User: The target is a bacterial acyltransferase: MDVKGIITYKAFYYYCNFSAYFYSVYTYIYCYFKGISIGNSNKFFGLPTIVRHPDSIISIASKCRFRSDNDSNLIGVSRKCILSTHKKYSKIIIGDNCGFSGTSIGCLIEIVIENNVIFGANTLVTDFDWHNLNPNMRSYPVETGKAVYIEENVFVGYGSIILKGVKIGKNSVIGANSVVTSDIPPNCIAAGNPCKVLSFFK
The starting nanobody, with both chains numbered sequentially: EVQLVESGGGLVQAGGSLRLSCAASGSPLSRFTTRWYRQAPGKQRELVASIFRPNLRLYVDSVKGRFTISRDNAENTLYLQMNSLKPEDTAVYYCWDRSSGDPSSDYWGQGTQVTVSS

Expert: Every structure and change in binding discussed here comes from computational prediction, not measurement.

User: What does Phe32Ser/Phe52Leu do to the nanobody?

Expert: Predicted affinity decreases sharply, and the candidate has no reliable pose. The two phenylalanines, in CDR1 and CDR2, both rest on the target's Ile93 and Val112. Smaller side chains probably leave this hydrophobic patch poorly covered.

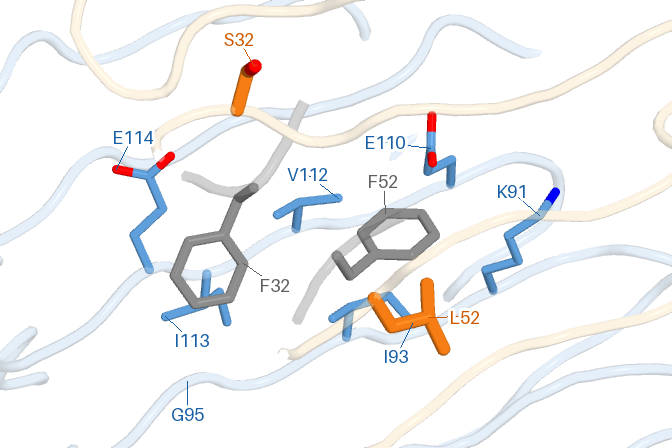
Phe32Ser and Phe52Leu near target Lys91, Ile93 and Val112, with old side chains gray, new ones orange and target residues blue. Here and below, any dashes link polar atoms that lie close in one sampled model; the text goes by what most predictions agree on, which may be fewer bonds.

User: What about Thr33Arg/Leu58Gly?

Expert: This is a much poorer predicted binder, with no dependable placement. In the parent sequence, Thr33 lies against target Tyr149, and Leu58 against target Ile57 and Lys91. Arginine may crowd the first site, while glycine leaves no side chain for the second.

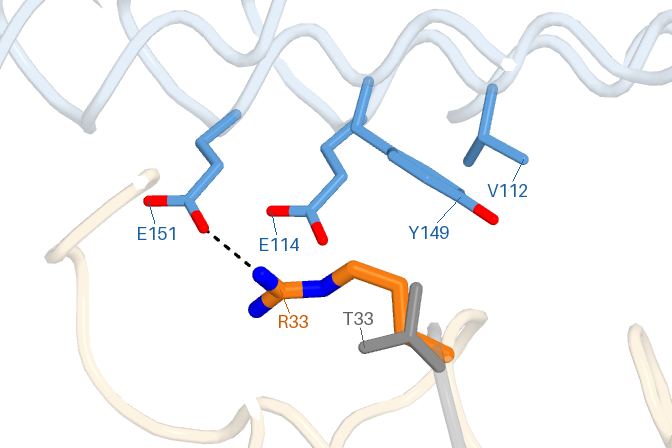
Thr33Arg beside target Val112, Glu114, Tyr149 and Glu151.

User: And Leu56Glu/Ser99His?

Expert: The pair is predicted to diminish binding greatly, leaving the pose uncertain. Leu56 sits on target Ile93, whereas Ser99 in CDR3 only grazes target Glu151. A charge against isoleucine is the likelier problem, though neither mutation is tested alone.

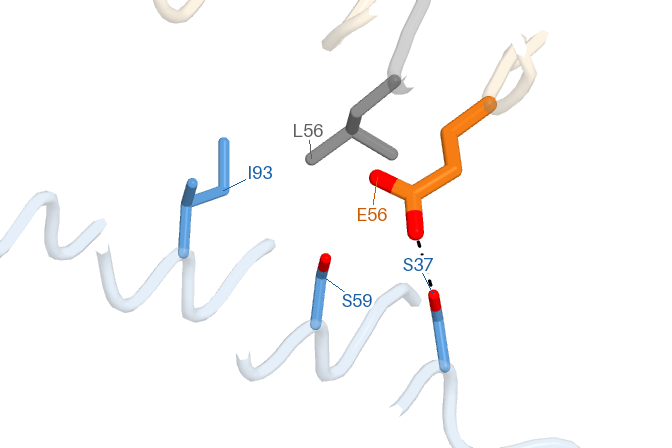
Leu56Glu with target Ser37, Ser59 and Ile93.

User: How does Phe52Tyr/Asp102Tyr fare?

Expert: It is a better predicted binder and becomes the parent sequence. Tyr52 keeps the ring against target Lys91 and Ile93, and its hydroxyl allows a hydrogen bond to target Glu110. Asp102 only brushed target Pro186, but Tyr102 settles on that loop's nonpolar Ile184 and Pro185. Nearby, binder Ser104 gains a hydrogen bond to target Asp183. Either tyrosine could contribute.

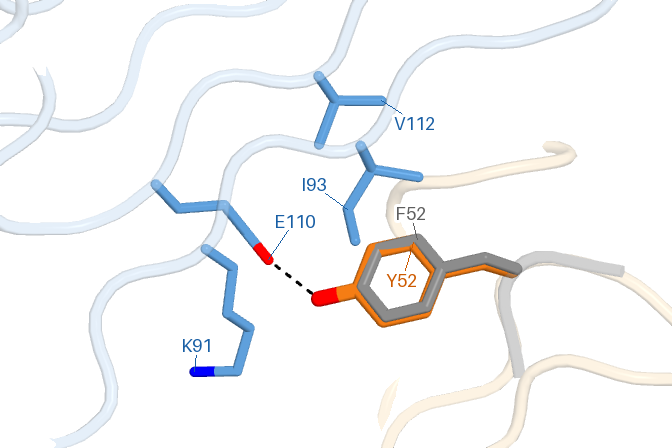
Phe52Tyr among target Lys91, Ile93, Glu110 and Val112.

User: What happens with Pro54Arg/Ser100Arg?

Expert: Predicted affinity falls steeply, and no convincing pose emerges. Pro54 had no stable contact, and Ser100 only skimmed target Glu151, Lys167 and Pro186, so lost contacts don't explain the result.

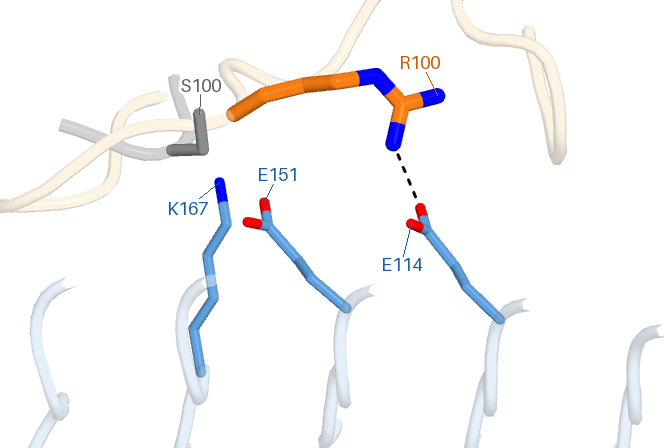
Ser100Arg near target Glu114, Glu151 and Lys167.

User: What about Leu58Lys/Tyr102Asn?

Expert: Binding is predicted to diminish substantially. Lys58 still touches target Ile57 but leaves Lys91, perhaps repelled by the like charge. Asn102 loses the tyrosine's hold on target Ile184 and Pro185. Both positions seem to need more nonpolar surface.

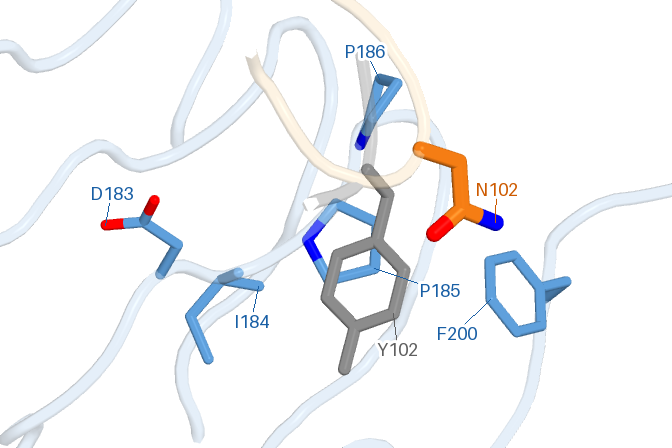
Tyr102Asn beside target Asp183, Ile184, Pro185 and Pro186.

User: And Arg98Leu/Ser100Arg?

Expert: Predicted affinity increases, making this the new parent sequence. Leu98 retains arginine's contact with target Tyr149 and backbone hydrogen bond to Lys167, and adds packing against Glu151 and Lys167. Removing a positive charge near that lysine plausibly helps. Arg100 also bonds to target Lys167 through the backbone. It appeared in a much poorer predicted binder earlier, so its context seems to matter.

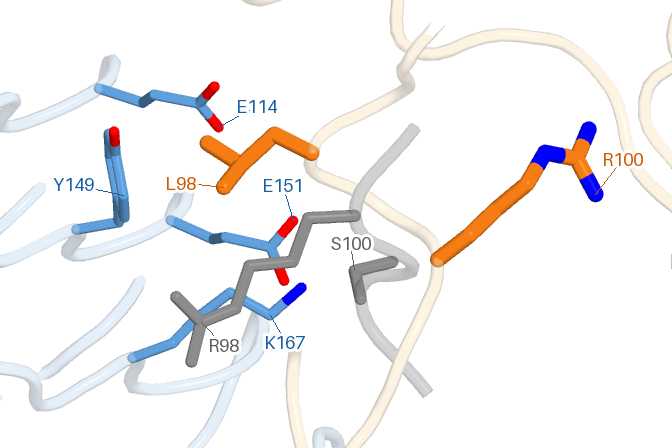
Arg98Leu and Ser100Arg near target Glu114, Tyr149, Glu151 and Lys167, with the old binder laid onto the new pose.

User: What does Arg53Tyr/Arg57Thr do?

Expert: It makes a far poorer predicted binder. Tyr53 exchanges arginine's hydrogen bonds to target Ser59 and the Ile94 backbone for one to Asp96, and CDR1 loses contacts with target Glu114, Tyr149 and Glu152. Binder position 57 has no lasting contact either way. Leaving Ser59 without its partner may be part of the cost.

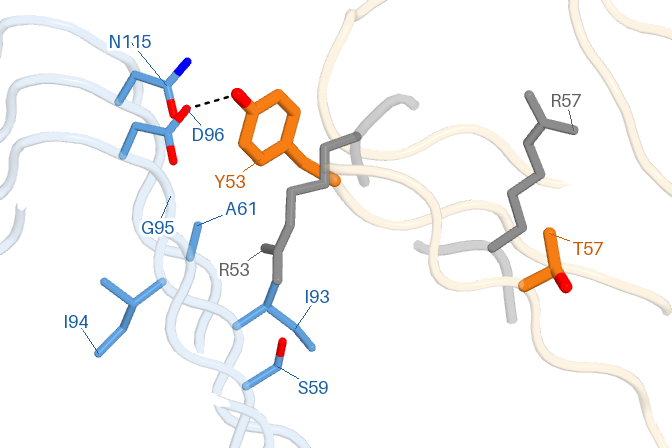
Arg53Tyr and Arg57Thr, with target Ser59, Ala61, Ile94 and Asp96.

User: How about Arg53Tyr/Pro54Arg/Leu56Ile/Ser99Lys?

Expert: This combination is predicted to boost binding, and all four mutations carry forward. The pose shifts. Tyr53 again bonds to target Asp96, but now Arg54 hydrogen-bonds to target Ser37 and Ser59, which proline's side chain cannot do. Ile56 meets target Ile57 instead of Ile93, and Lys99 makes no persistent contact. Arg54 may take over Arg53's old role, which would explain why these two mutations fare better together, though the pair is never isolated.

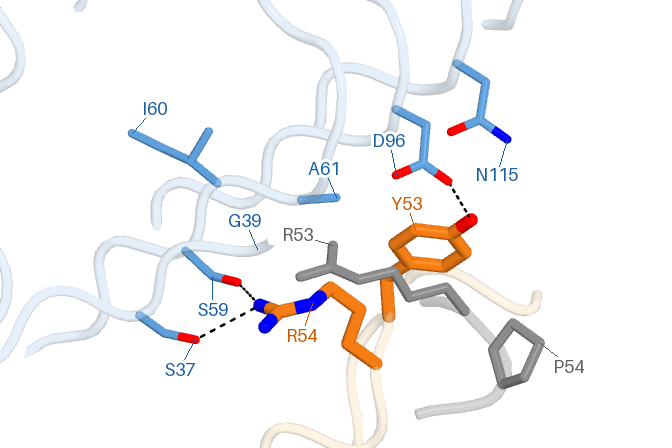
Arg53Tyr and Pro54Arg near target Ser37, Ser59, Ala61 and Asp96.

User: What about Arg31Ile/Phe32Tyr?

Expert: Predicted affinity decreases. Position 31 has no stable contact before or after. Tyr32 leaves target Gly95 and Val112 to hydrogen-bond with Asn115 and Glu152, while binder Arg100 loses a salt bridge to target Glu114. The new bonds apparently don't repay those losses.

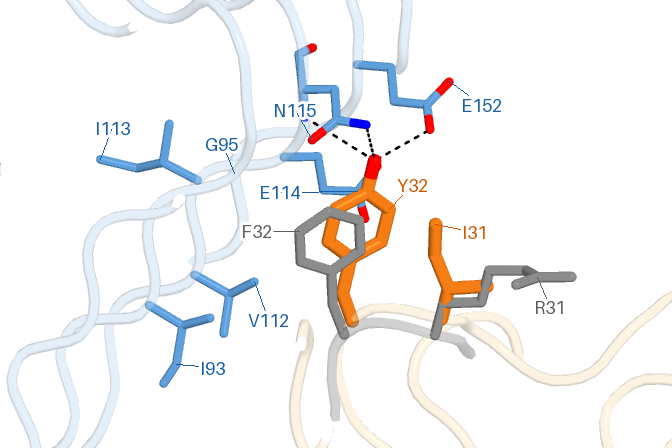
Arg31Ile and Phe32Tyr, with target Gly95, Val112, Asn115 and Glu152.

User: And Arg35Ala/Tyr53Thr/Arg54Thr/Tyr102Lys?

Expert: The candidate is a much poorer predicted binder and cannot be placed reliably. It removes Arg35's salt bridge to target Glu110, the CDR2 side chains bonding to target Ser37, Ser59 and Asp96, and the ring covering target residues 183 to 186. No single loss can be blamed.

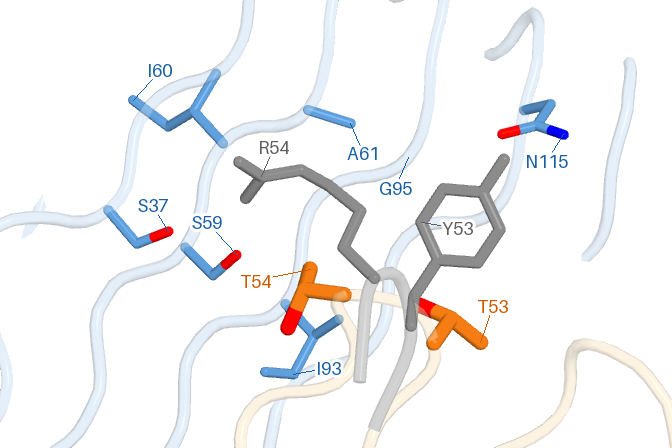
Tyr53Thr and Arg54Thr near target Ser37, Ser59 and Ala61, with the variant laid onto the parent sequence's pose.

User: What does Phe32Tyr/Gly101Ala do?

Expert: It is predicted to diminish binding severely. Tyr32 again moves off target Val112 toward Glu152. Gly101 made a backbone hydrogen bond to target Glu151, whereas Ala101 loses it and only grazes Lys167. That bond may depend on glycine's small size or flexibility.

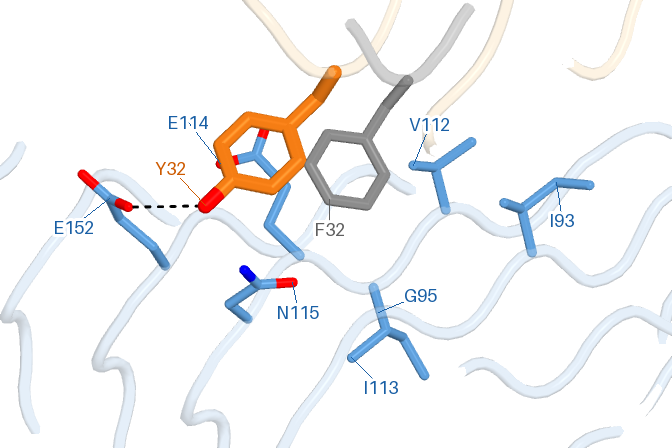
Phe32Tyr among target Gly95, Val112, Asn115 and Glu152.

User: And Phe32Tyr/Thr33Asn?

Expert: This is a poorer predicted binder. Asn33 preserves threonine's hydrogen bond to target Glu110, so suspicion falls on Tyr32, which again trades packing on target Gly95 and Val112 for polar bonds to Asn115 and Glu152.

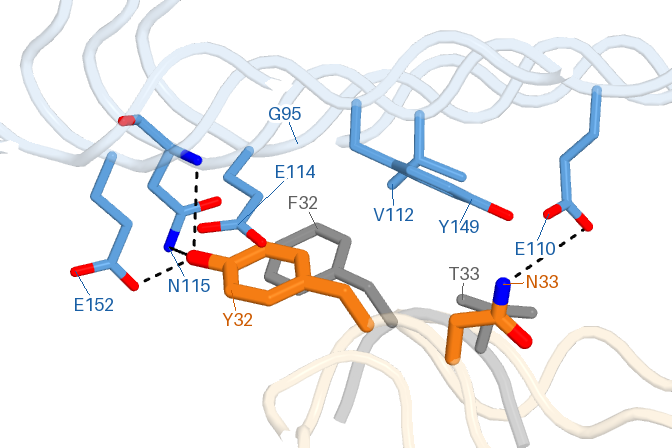
Phe32Tyr and Thr33Asn with target Glu110, Val112, Asn115 and Glu152.

User: How does Arg54Asn/Arg100Trp/Gly101Phe/Asp106Leu fare?

Expert: Predicted affinity drops heavily, with no trustworthy pose. Asn54 may be too short to bridge target Ser37 and Ser59. Trp100 cannot reproduce arginine's salt bridges to target Glu114 and Glu151, and Phe101 puts bulk where glycine bonded to Glu151. Asp106 had no regular contact.

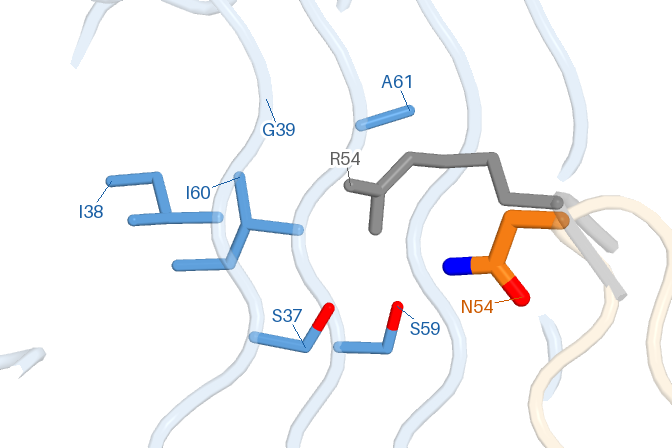
Arg54Asn near target Ser37, Ser59 and Ala61, with the variant laid onto the parent sequence's pose.

User: What about Phe32Tyr/Leu58Ser?

Expert: The result is a far poorer predicted binder. Tyr32 keeps only the contact with target Glu114. Leu58 nestled against target Ile57, Tyr89 and Lys91, but the small, polar serine hardly reaches them, probably compounding the loss.

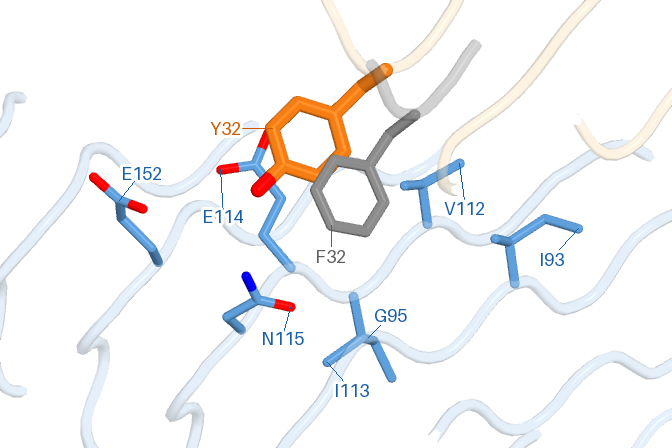
Phe32Tyr beside target Gly95, Val112 and Glu114.

User: And Tyr52Asp/Leu58Ile?

Expert: Binding is predicted to diminish greatly, and the pose shifts. Ile58 keeps all of leucine's partners. Asp52 forms a salt bridge with target Lys91 but gives up tyrosine's contact with Ile57 and hydrogen bond to Glu110. Replacing the ring with an acid near that glutamate is the likelier cause.

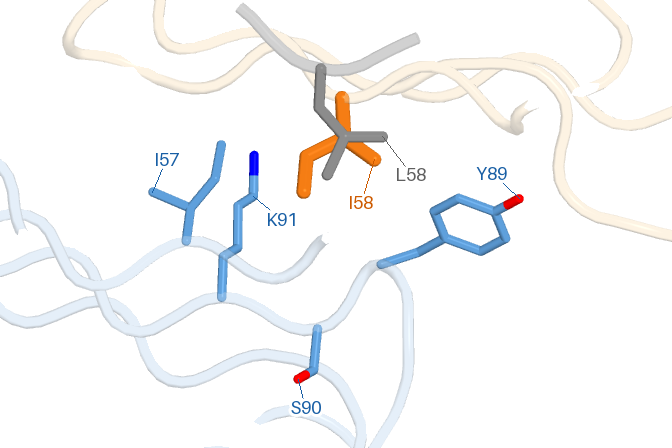
Leu58Ile against target Ile57, Tyr89 and Lys91.

User: What does Phe32Trp/Arg57Ile do?

Expert: Predicted affinity is essentially unchanged, so the parent sequence stays. Trp32 keeps phenylalanine's contacts with target Gly95, Val112 and Glu114 and adds Asn115, though binder Thr33 loses its bond to target Glu110. Binder position 57 remains at the fringe. A larger ring seems to fit at 32, suggesting that tyrosine's trouble is its hydroxyl.

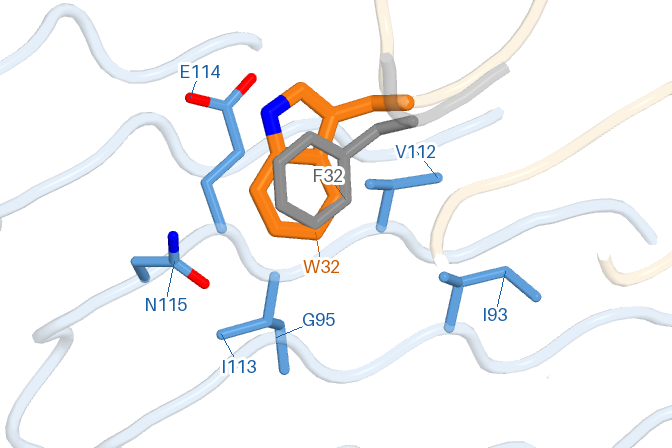
Phe32Trp among target Gly95, Val112, Glu114 and Asn115.

User: Which design is best overall?

Expert: The one carrying Phe52Tyr/Arg53Tyr/Pro54Arg/Leu56Ile/Arg98Leu/Ser99Lys/Ser100Arg/Asp102Tyr. It is a far better predicted binder than the starting nanobody, and its interface is modelled with confidence.

Its sequence is: EVQLVESGGGLVQAGGSLRLSCAASGSPLSRFTTRWYRQAPGKQRELVASIYYRNIRLYVDSVKGRFTISRDNAENTLYLQMNSLKPEDTAVYYCWDLKRGYPSSDYWGQGTQVTVSS

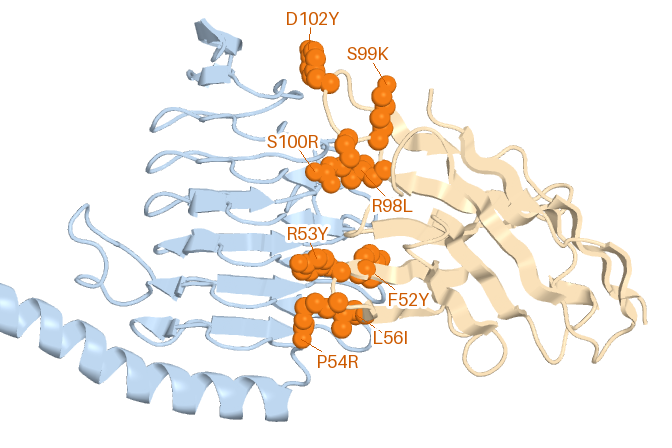
The whole final complex, with the target pale blue, the binder pale orange and side chains that differ from the start as orange spheres.

User: What does this target want from a binder?

Expert: The predictions favor covering its exposed strands with rings and nonpolar side chains: phenylalanine or tryptophan at binder position 32 over target Val112, Tyr52 over target Lys91 and Ile93, Ile56 and Leu58 by target Ile57, and Leu98 on target Tyr149. Binder Tyr102 extends this coverage to the target's 183 to 186 loop.

They also favor matched polar partners around that packing. Binder Thr33, Arg35 and Tyr52 converge on target Glu110, while Tyr53 and Arg54 together serve target Asp96, Ser37 and Ser59. Binder Arg100 pairs with target Glu114 and Glu151, and Gly101 bonds to Glu151 through the backbone.

Since the mutations come in groups, individual preferences are inferred. Still, the predictions argue against tyrosine or serine at binder position 32, losing the ring at 52 or 102, an acid at 56, small or charged residues at 58, and added bulk at 101. An extra hydrogen bond or salt bridge seems a poor trade when it costs nonpolar packing.